A binder for this site on a sigma-70 family RNA polymerase sigma factor from Virgibacillus has to cover a mixed surface. Greasy and aromatic side chains lie among lysines, arginines and glutamates, on both helices and loops. The problem is to bury the nonpolar patches while leaving each charge a partner or access to water.

Target sequence: MVKSSKEIIHKQNLKKLESHLKNYKIYKSAIRNLQKQLEFLVPELIVKYKNSCFNKNFRLSLEQETTLDNISKEKAIKLCEYLFYYRVIVNSIDEAIEELNEIDYNFVVCRYIENYSIIQTSLELGYSEKYIFNIRKQVLNKLLISLNGLLFLE

Starting minibinder, 65 residues with three helices: NDDDDEPISDADWGILMQILVVIEDLPDDATVSEIFEAVREAVRKLEENGGNKALIRRLKRLLRR

A model of the two together, with the target as the first chain:
């Protein structure tokens, strides 16, 4: 029972990690779509905010006024929450794979980012399928360590 | 939960916009630490200024990692 529970959690974490890696491009597309929705919803405030943050002492004034109604503010908050979620996942994956050696990096890109099958990854990288399975096992274990904090994201 | 229906004040909105700037302006070069720090700063400012409690709880949920 206890051993089975620990093994089940490990398998769930591996599946979750693989899912995030496979969805990397979808997450980047979602980020772009959410950014466009935010820019449509709050075009003036985003531009004003960028200029203020960039060129001035960083002080978020409590006196700042907005023309947005409360329904639009709530929608913007939800878009921000989604952007945070996807941005954290994408940037965490970027940071983790850049620490990999060249062989592991090329495997992750080919197998997960570009979504090639194991057979196509073997052909593309010029390795045997047996070697590819060994790379996959080792890489996923490395990424479980480096991306551990993200496995609790939904 | 008695605070869940409170409107988002202009002050709370201003703090949220700070997070939006970080997330939108730093897509390829932002570190995960920078993204989390923006949210932590927003929570800290909301708490110091007695901000919307529901908004604070929502932002704190993002930080649970």
């Amino acid at each position: 029972m206890v051993k089975s529970s620990k093994e089940i959690i490990h398998k769930q974490n591996l599946k979750k990690l693989e899912s995030h890696l496979k969805n990397y491009k979808i997450y980047k597309s979602a980020i772009r779509n959410l950014q466009k929705q935010l820019e449509f919803l709050v075009p003036e405030l985003i531009v004003k905010y960028k200029n203020s943050c960039f060129n001035k002492n960083f002080r978020l004034s409590l006196e700042q006024e907005t023309t947005l109604d409360n329904i639009s503010k709530e929608k913007a908050i939800k878009l921000c929450e989604y952007l945070f979620y996807y941005r954290v996942i994408v940037n965490s994956i970027d940071e983790a794979i850049e620490e990999l050696n060249e062989i592991d990096y090329n495997f992750v890109v080919c197998r997960y980012i570009e979504n090639y099958s194991i057979i196509q990854t073997s052909l593309e990288l010029g390795y045997s399928e047996k070697y590819i399975f060994n790379i996959r096992k080792q890489v996923l274990n490395k990424l479980l360590i480096s991306l551990n904090g993200l496995l609790f994201l939904e | 939960n008695d605070d869940d229906d409170e409107p988002i004040s202009d002050a709370d909105w201003g703090i949220l916009m700070q997070i939006l700037v970080v997330i939108e302006d730093l897509p390829d070069d932002a570190t995960v630490s920078e993204i989390f720090e923006a949210v932590r700063e927003a929570v800290r400012k909301l708490e110091e200024n007695g901000g919307n409690k529901a908004l604070i709880r929502r932002l704190k949920r993002l930080l649970r990692r």

All structures here are computed, and the effect of each swap is inferred from a modelled interface rather than measured.

## Trial 1: Asp10 and Lys45

The binder swaps are aspartate 10 to histidine and lysine 45 to arginine. Asp10, in helix 1, rests on target Thr66 and forms a salt bridge with Lys73, while Lys45, in helix 2, grazes target Leu60. What the pair does is reduce predicted binding, so the starting design stays. His10 hydrogen-bonds to target Glu65, and Arg45 finds no steady partner. The lost salt bridge may be the cost, though neither swap is isolated.

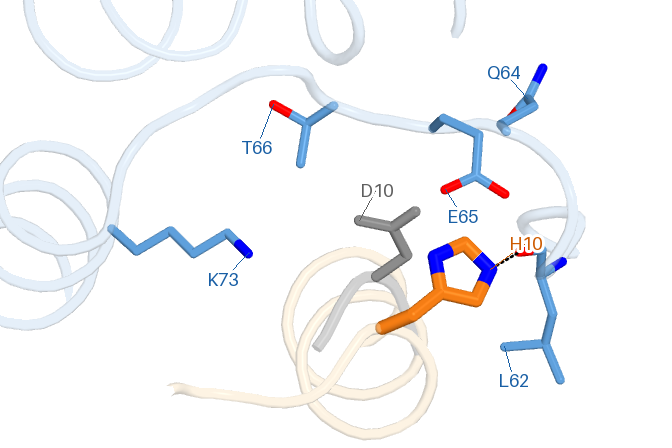
Aspartate 10 to histidine, with the old side chain gray, the new one orange, and target residues including Glu65, Thr66 and Lys73 blue. Here and below, any dashes link polar atoms that lie close in one sampled model; the text counts only contacts that most of the models share.

## Trial 2: Leu20 and Glu24

Helix 1 takes leucine 20 to threonine and glutamate 24 to methionine. Leu20 touches target Leu38 and Cys80. Glu24 makes a backbone hydrogen bond to target Gln35 and lies against the like-charged Glu39. With these swaps, predicted binding improves, and both carry forward.

Thr20 meets target Leu45 and Cys80, while Met24 keeps the glutamate's partners and adds target Leu38, Leu45 and Leu83. Trading charge repulsion for nonpolar contact plausibly helps, but the gain belongs to the pair.

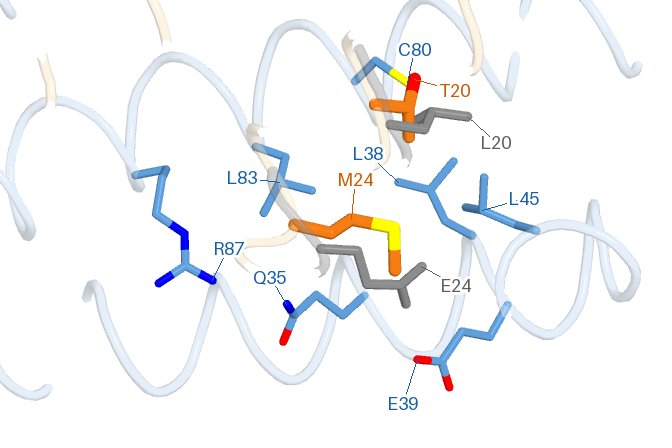
Leucine 20 to threonine and glutamate 24 to methionine, near target Leu38, Glu39, Leu45 and Cys80.

## Trial 3: Gln18

Glutamine 18 to phenylalanine changes a helix 1 residue that brushes target Phe58 and Arg59. If it goes ahead, the best design so far is expected to remain the better binder. Phe18 settles against target Phe58, but binder Thr20 and Met24 lose contacts. The ring may gain its partner at their expense.

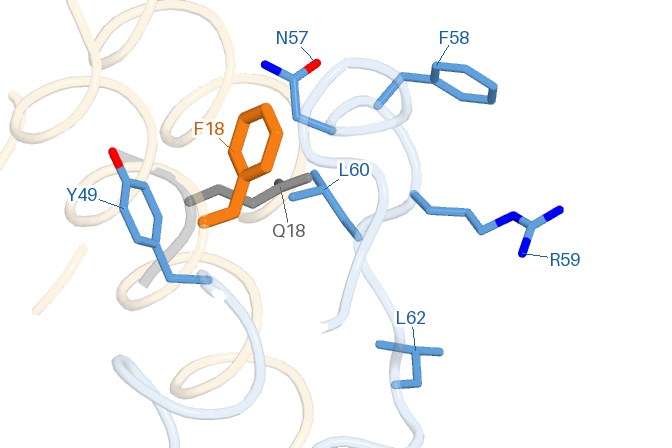
Glutamine 18 to phenylalanine, near target Phe58, Arg59 and Leu60.

## Trial 4: Ala11 and Ile23

Alanine 11 to valine comes with isoleucine 23 to glycine, both in helix 1. Ala11 has no steady partner, whereas Ile23 lies on target Leu83 and Phe84 and hydrogen-bonds through its backbone to Arg87. The swaps make predicted binding far weaker. The variant cannot be placed reliably, so its contacts are unknown. Glycine is the likelier culprit, since it removes a nonpolar side chain and tends to loosen helices.

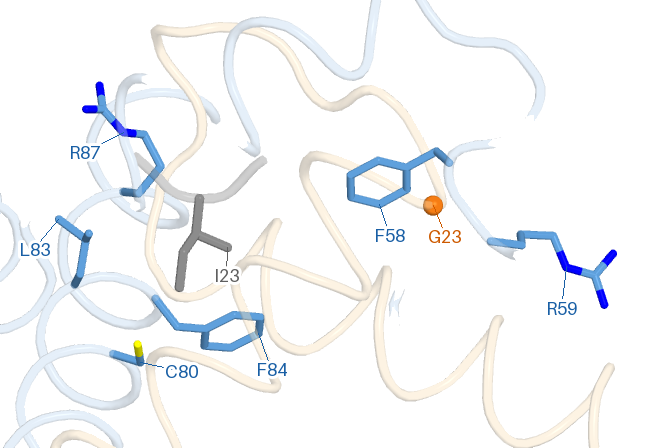
Isoleucine 23 to glycine, overlaid on the earlier design's pose near target Leu83, Phe84 and Arg87.

## Trial 5: Leu62

Leucine 62 to tyrosine alters the binder's helix 3 where it meets target Glu81 and Phe84. The binder bearing it is predicted to engage the target far less tightly than the best design so far. Tyr62 keeps the same partners, so local contacts do not explain the drop. Binder Thr20 and Met24 lose contacts, which may mean that the larger ring disturbs the wider fit.

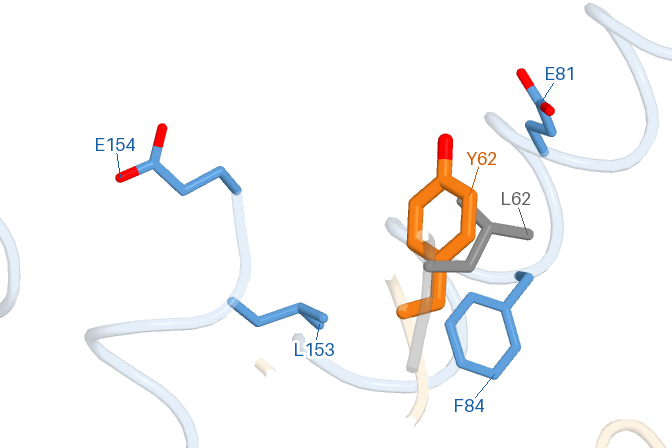
Leucine 62 to tyrosine, beside target Glu81 and Phe84.

## Trial 6: Trp13 and Val21

Helix 1 takes tryptophan 13 to asparagine and valine 21 to alanine. Trp13 nestles among target Val42, Thr66, Leu68, Lys73 and Ala76, and Val21 skims target Leu45 and Tyr49. What these swaps do is sharply reduce modelled binding. Asn13 retains only target Thr66 and Lys73, Ala21 touches Tyr49, and the binder shifts. Emptying the largely nonpolar pocket around the tryptophan is a likely cause, though alanine may contribute.

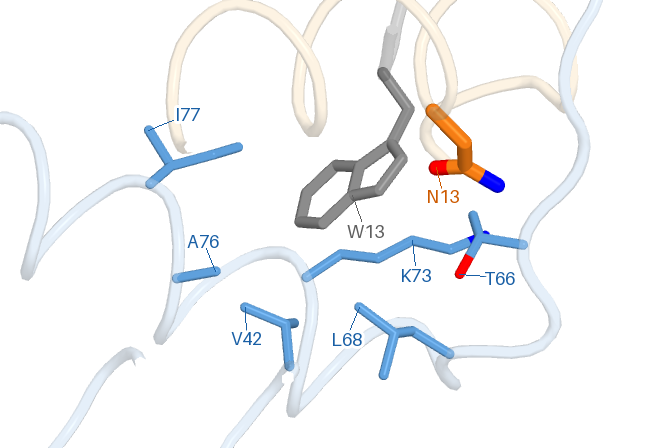
Tryptophan 13 to asparagine, among target Val42, Leu68, Lys73 and Ala76.

## Trial 7: Met24

Methionine 24 to leucine replaces a side chain that spans target Gln35, Leu38, Glu39, Leu45 and Leu83. With this swap, predicted binding weakens greatly. Leu24 reaches only target Gln35 and Leu83, and the backbone hydrogen bond to Gln35 disappears. Being nonpolar is apparently not enough here: the shorter, branched leucine seems to lack methionine's reach and flexibility.

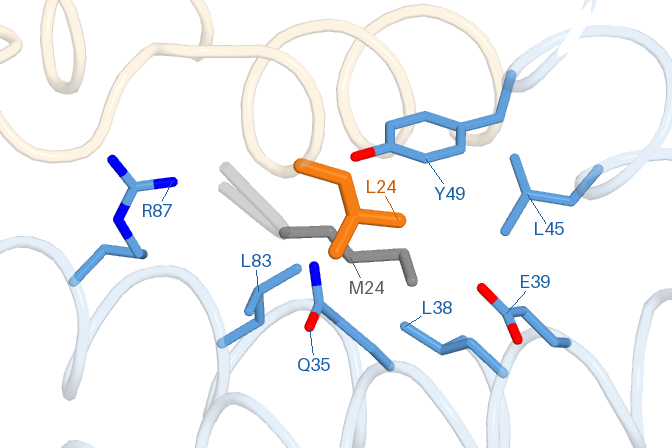
Methionine 24 to leucine, near target Gln35, Leu38, Leu45 and Leu83.

## Trial 8: Asp10 and Arg44

Aspartate 10 to alanine is paired with arginine 44 to tyrosine. Asp10 now rests on target Glu65, and Arg44, in helix 2, has no steady target contact. If both go ahead, the best design so far keeps its predicted lead. Ala10 only brushes target Leu62 and Thr66, and Tyr44 gains no partner. Losing an acid near the start of helix 1 could matter, but the contacts do not settle the cause.

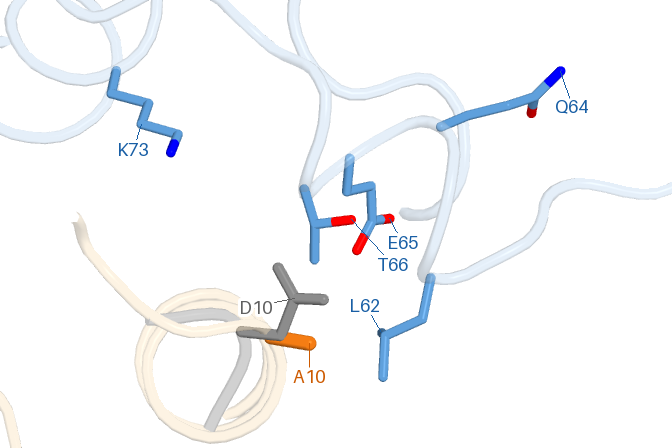
Aspartate 10 to alanine, near target Leu62, Glu65 and Thr66.

## Trial 9: Trp13

Tryptophan 13 to phenylalanine puts a smaller ring in the pocket formed by target Val42, Thr66, Leu68, Lys73 and Ala76. The swap makes predicted binding stronger and is kept alongside Thr20 and Met24. Phe13 gives up target Thr66 but adds Leu45 and Ile77. A compact ring with no polar group probably sits more comfortably among these aliphatic side chains.

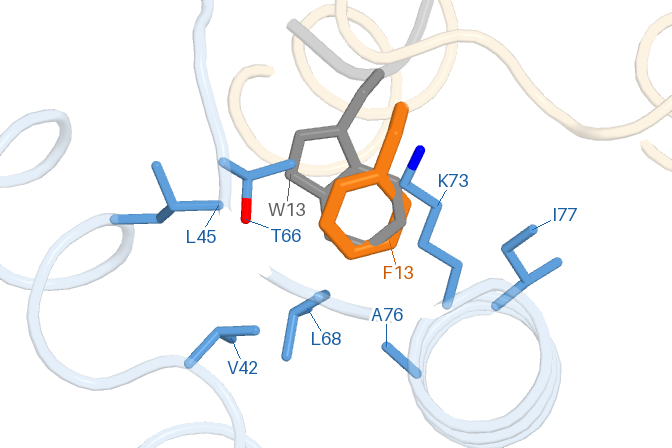
Tryptophan 13 to phenylalanine, among target Val42, Leu45, Leu68 and Ile77.

## Trial 10: Gln18 and Leu62

The swaps are glutamine 18 to leucine and leucine 62 to proline. Gln18 now touches target Tyr49, Phe58, Leu60 and Ser61, hydrogen-bonding to the Ser61 backbone. Binder Leu62 lies on target Glu81 and Phe84. The binder bearing both is expected to engage the target far less tightly than the best design so far.

Leu18 meets target Cys53 and Phe58 without the hydrogen bond, and Pro62 keeps only Phe84. Proline probably distorts helix 3, although its effect cannot be separated from that of Leu18.

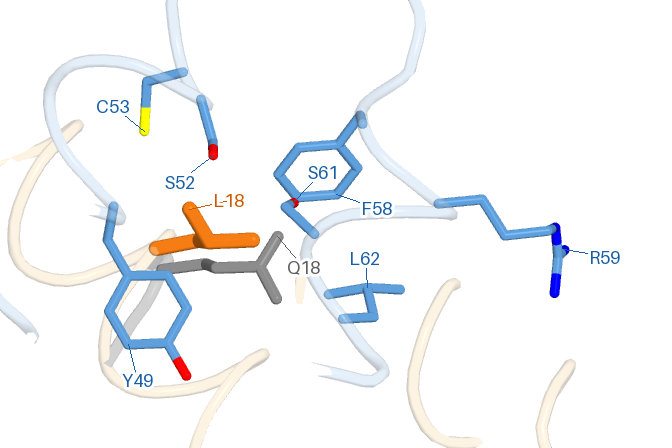
Glutamine 18 to leucine, near target Cys53, Phe58 and Ser61.

## Trial 11: Ile35

Isoleucine 35 to leucine changes helix 2 where it faces target Phe84, Arg87, Val88 and Asn91. What it does, basically, is leave predicted binding as it was, so Ile35 stays. Leu35 loses target Phe84 and holds the rest, suggesting that this spot tolerates either branching pattern.

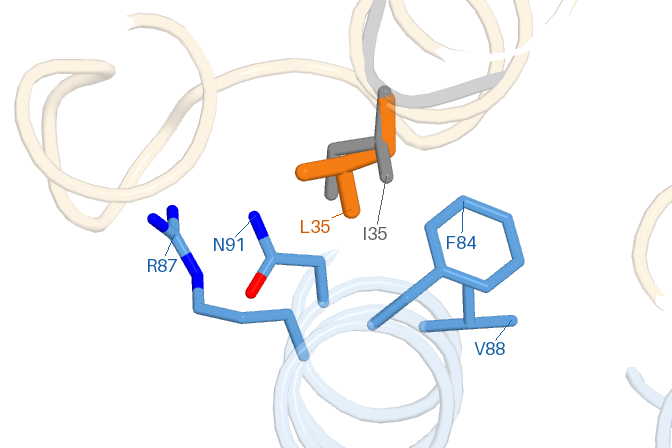
Isoleucine 35 to leucine, beside target Phe84, Arg87, Val88 and Asn91.

## Trial 12: Asp28

Aspartate 28 to glycine falls in the loop between helices 1 and 2, where Asp28 makes a backbone hydrogen bond to target Asn91. With this swap, predicted binding improves greatly, and the variant becomes the best design so far.

Gly28 has no steady target contact, so the effect seems indirect. Binder Asp10 gains target Thr67, and binder Met17 and Val21 gain target Leu45, while Phe13 loses target Leu45 and Ile77. Glycine allows backbone angles that other residues resist, which may let the helices settle differently.

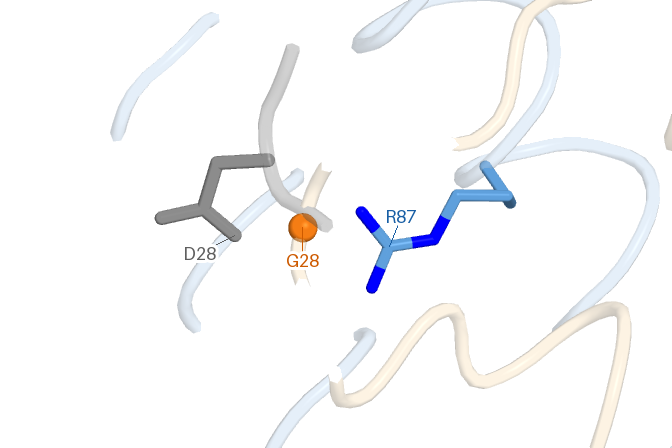
Aspartate 28 to glycine, shown with target Arg87.

## Trial 13: Ala38

Alanine 38 to lysine replaces a small helix 2 residue that touches target Phe58. If it goes ahead, the best design so far is predicted to remain the stronger binder. Lys38 holds no steady contact, and binder Met17 and Val21 let go of target Leu45. A long, charged chain probably suits the spot beside the ring less well than a methyl group.

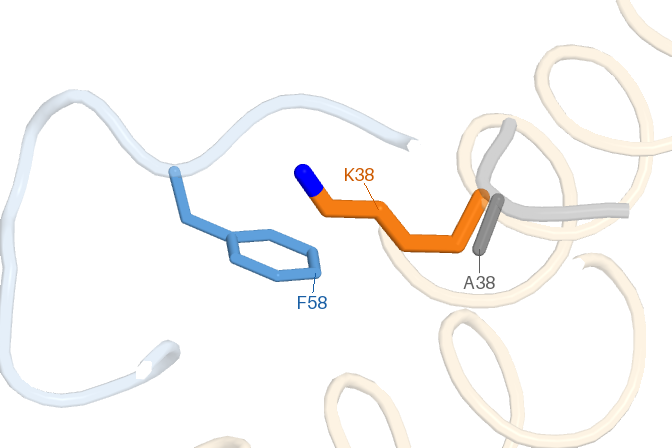
Alanine 38 to lysine, shown with target Phe58.

## Trial 14: Phe13

Phenylalanine 13 to tyrosine adds a hydroxyl to a ring now lying against target Thr66, Leu68, Lys73 and Ala76. The swap makes computed binding weaker. Tyr13 loses target Thr66, and nearby binder Asp10 loses target Thr67. The hydroxyl may crowd the pocket or be costly to bury without a partner.

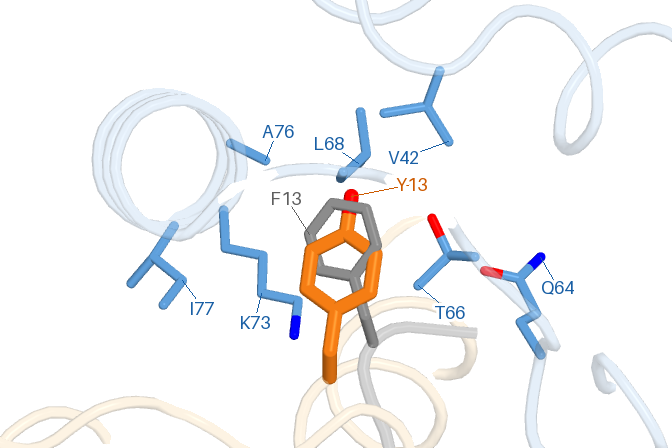
Phenylalanine 13 to tyrosine, among target Thr66, Leu68, Lys73 and Ala76.

## Trial 15: Phe13 and Val21

Phenylalanine 13 to glutamine comes with valine 21 to tryptophan. Phe13 occupies the same pocket, and Val21 lies on target Leu45 and Tyr49. The binder bearing both is predicted to hold the target far less tightly than the best design so far.

Gln13 hydrogen-bonds to the target backbone at Thr66 and Leu68, Trp21 meets target Tyr49 and Phe58, and the binder moves. The polar bonds may be a poor substitute for a buried ring, or the tryptophan's bulk may force the move.

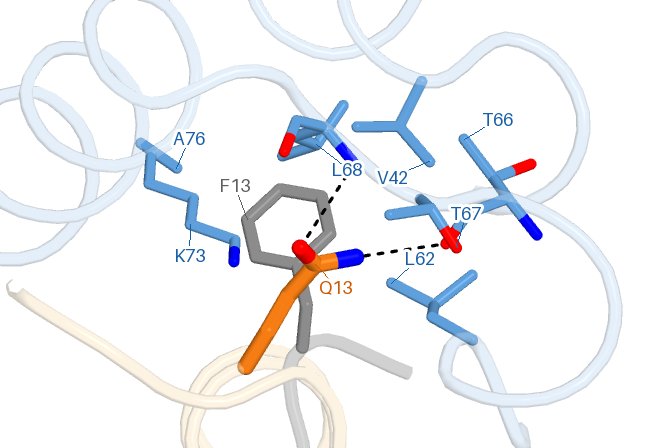
Phenylalanine 13 to glutamine, near target Thr66, Leu68 and Lys73.

## Trial 16: Met17 and Phe36

The swaps are methionine 17 to glutamate and phenylalanine 36 to lysine. Met17, in helix 1, touches target Val42, Leu45, Tyr49 and Thr66, and Phe36, in helix 2, touches target Phe84 and Val88. What they do is leave predicted binding about level, and neither is kept.

Glu17 retains most of the packing and adds a salt bridge to target Lys48 and a hydrogen bond to Tyr49. Lys36 loses target Val88. A gain may offset a loss, or both swaps may be neutral.

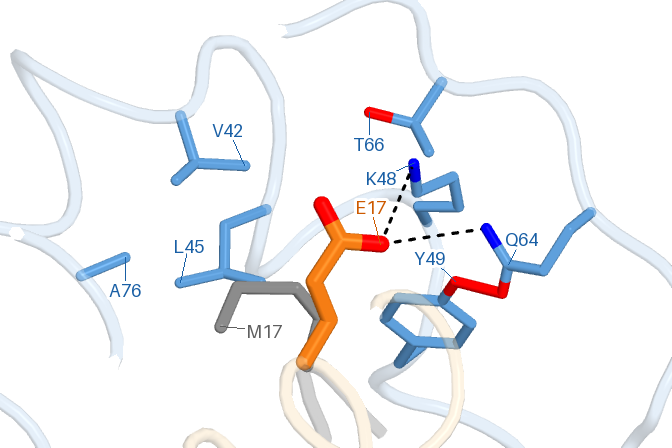
Methionine 17 to glutamate, near target Leu45, Lys48 and Tyr49.

## Trial 17: Phe13

Phenylalanine 13 to lysine exchanges the ring among target Thr66, Leu68, Lys73 and Ala76 for a charged chain. With this swap, predicted binding weakens greatly. Lys13 touches only target Lys73, the binder shifts, and its Asp10 loses the salt bridge to Lys73. Lysine probably underfills the pocket while bringing like charges together.

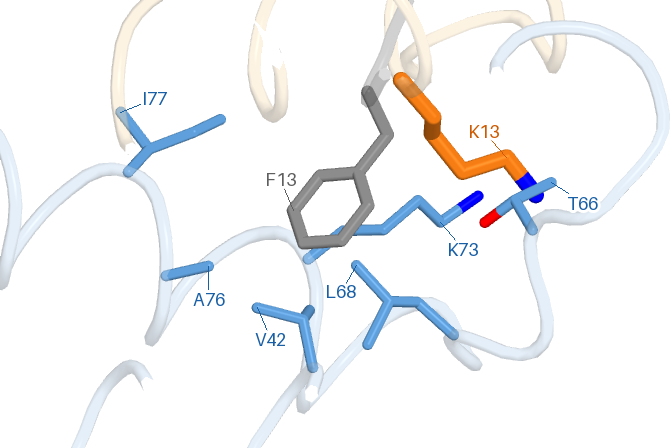
Phenylalanine 13 to lysine, among target Leu68, Lys73 and Ala76.

## The resulting design

The overall best carries leucine 20 to threonine, glutamate 24 to methionine, tryptophan 13 to phenylalanine and aspartate 28 to glycine. It is predicted to bind far better than the start, with a confidently modelled interface.

Final sequence: NDDDDEPISDADFGILMQITVVIMDLPGDATVSEIFEAVREAVRKLEENGGNKALIRRLKRLLRR

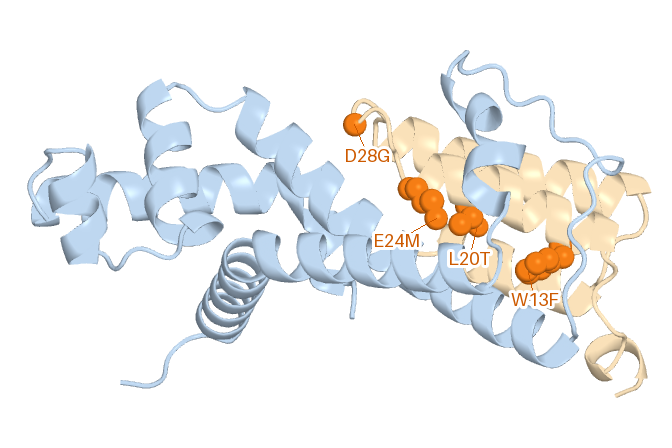
The final complex, with the target pale blue, the binder pale orange and the side chains changed from the start as orange spheres.

## What this target wants

The predictions favor a largely nonpolar face on binder helix 1. Position 13 does best with phenylalanine against target Leu68, Lys73 and Ala76. Position 24 favors a long, flexible methionine reaching target Leu38 and Leu45, here accompanied by Thr20. Binder Ile23, beside target Phe84, and Asp10, beside target Lys73, look worth keeping, though both are tested only in paired swaps.

Elsewhere on the binder, the predictions favor glycine at loop position 28, a small alanine at 38, and aliphatic side chains facing the target helix that carries Phe84: isoleucine or leucine at 35, and leucine at 62. They argue against polar or charged groups at 13, phenylalanine at 18, leucine at 24, lysine at 38 and tyrosine at 62. On the weaker evidence of paired swaps, they also disfavor the helix breakers glycine at 23 and proline at 62.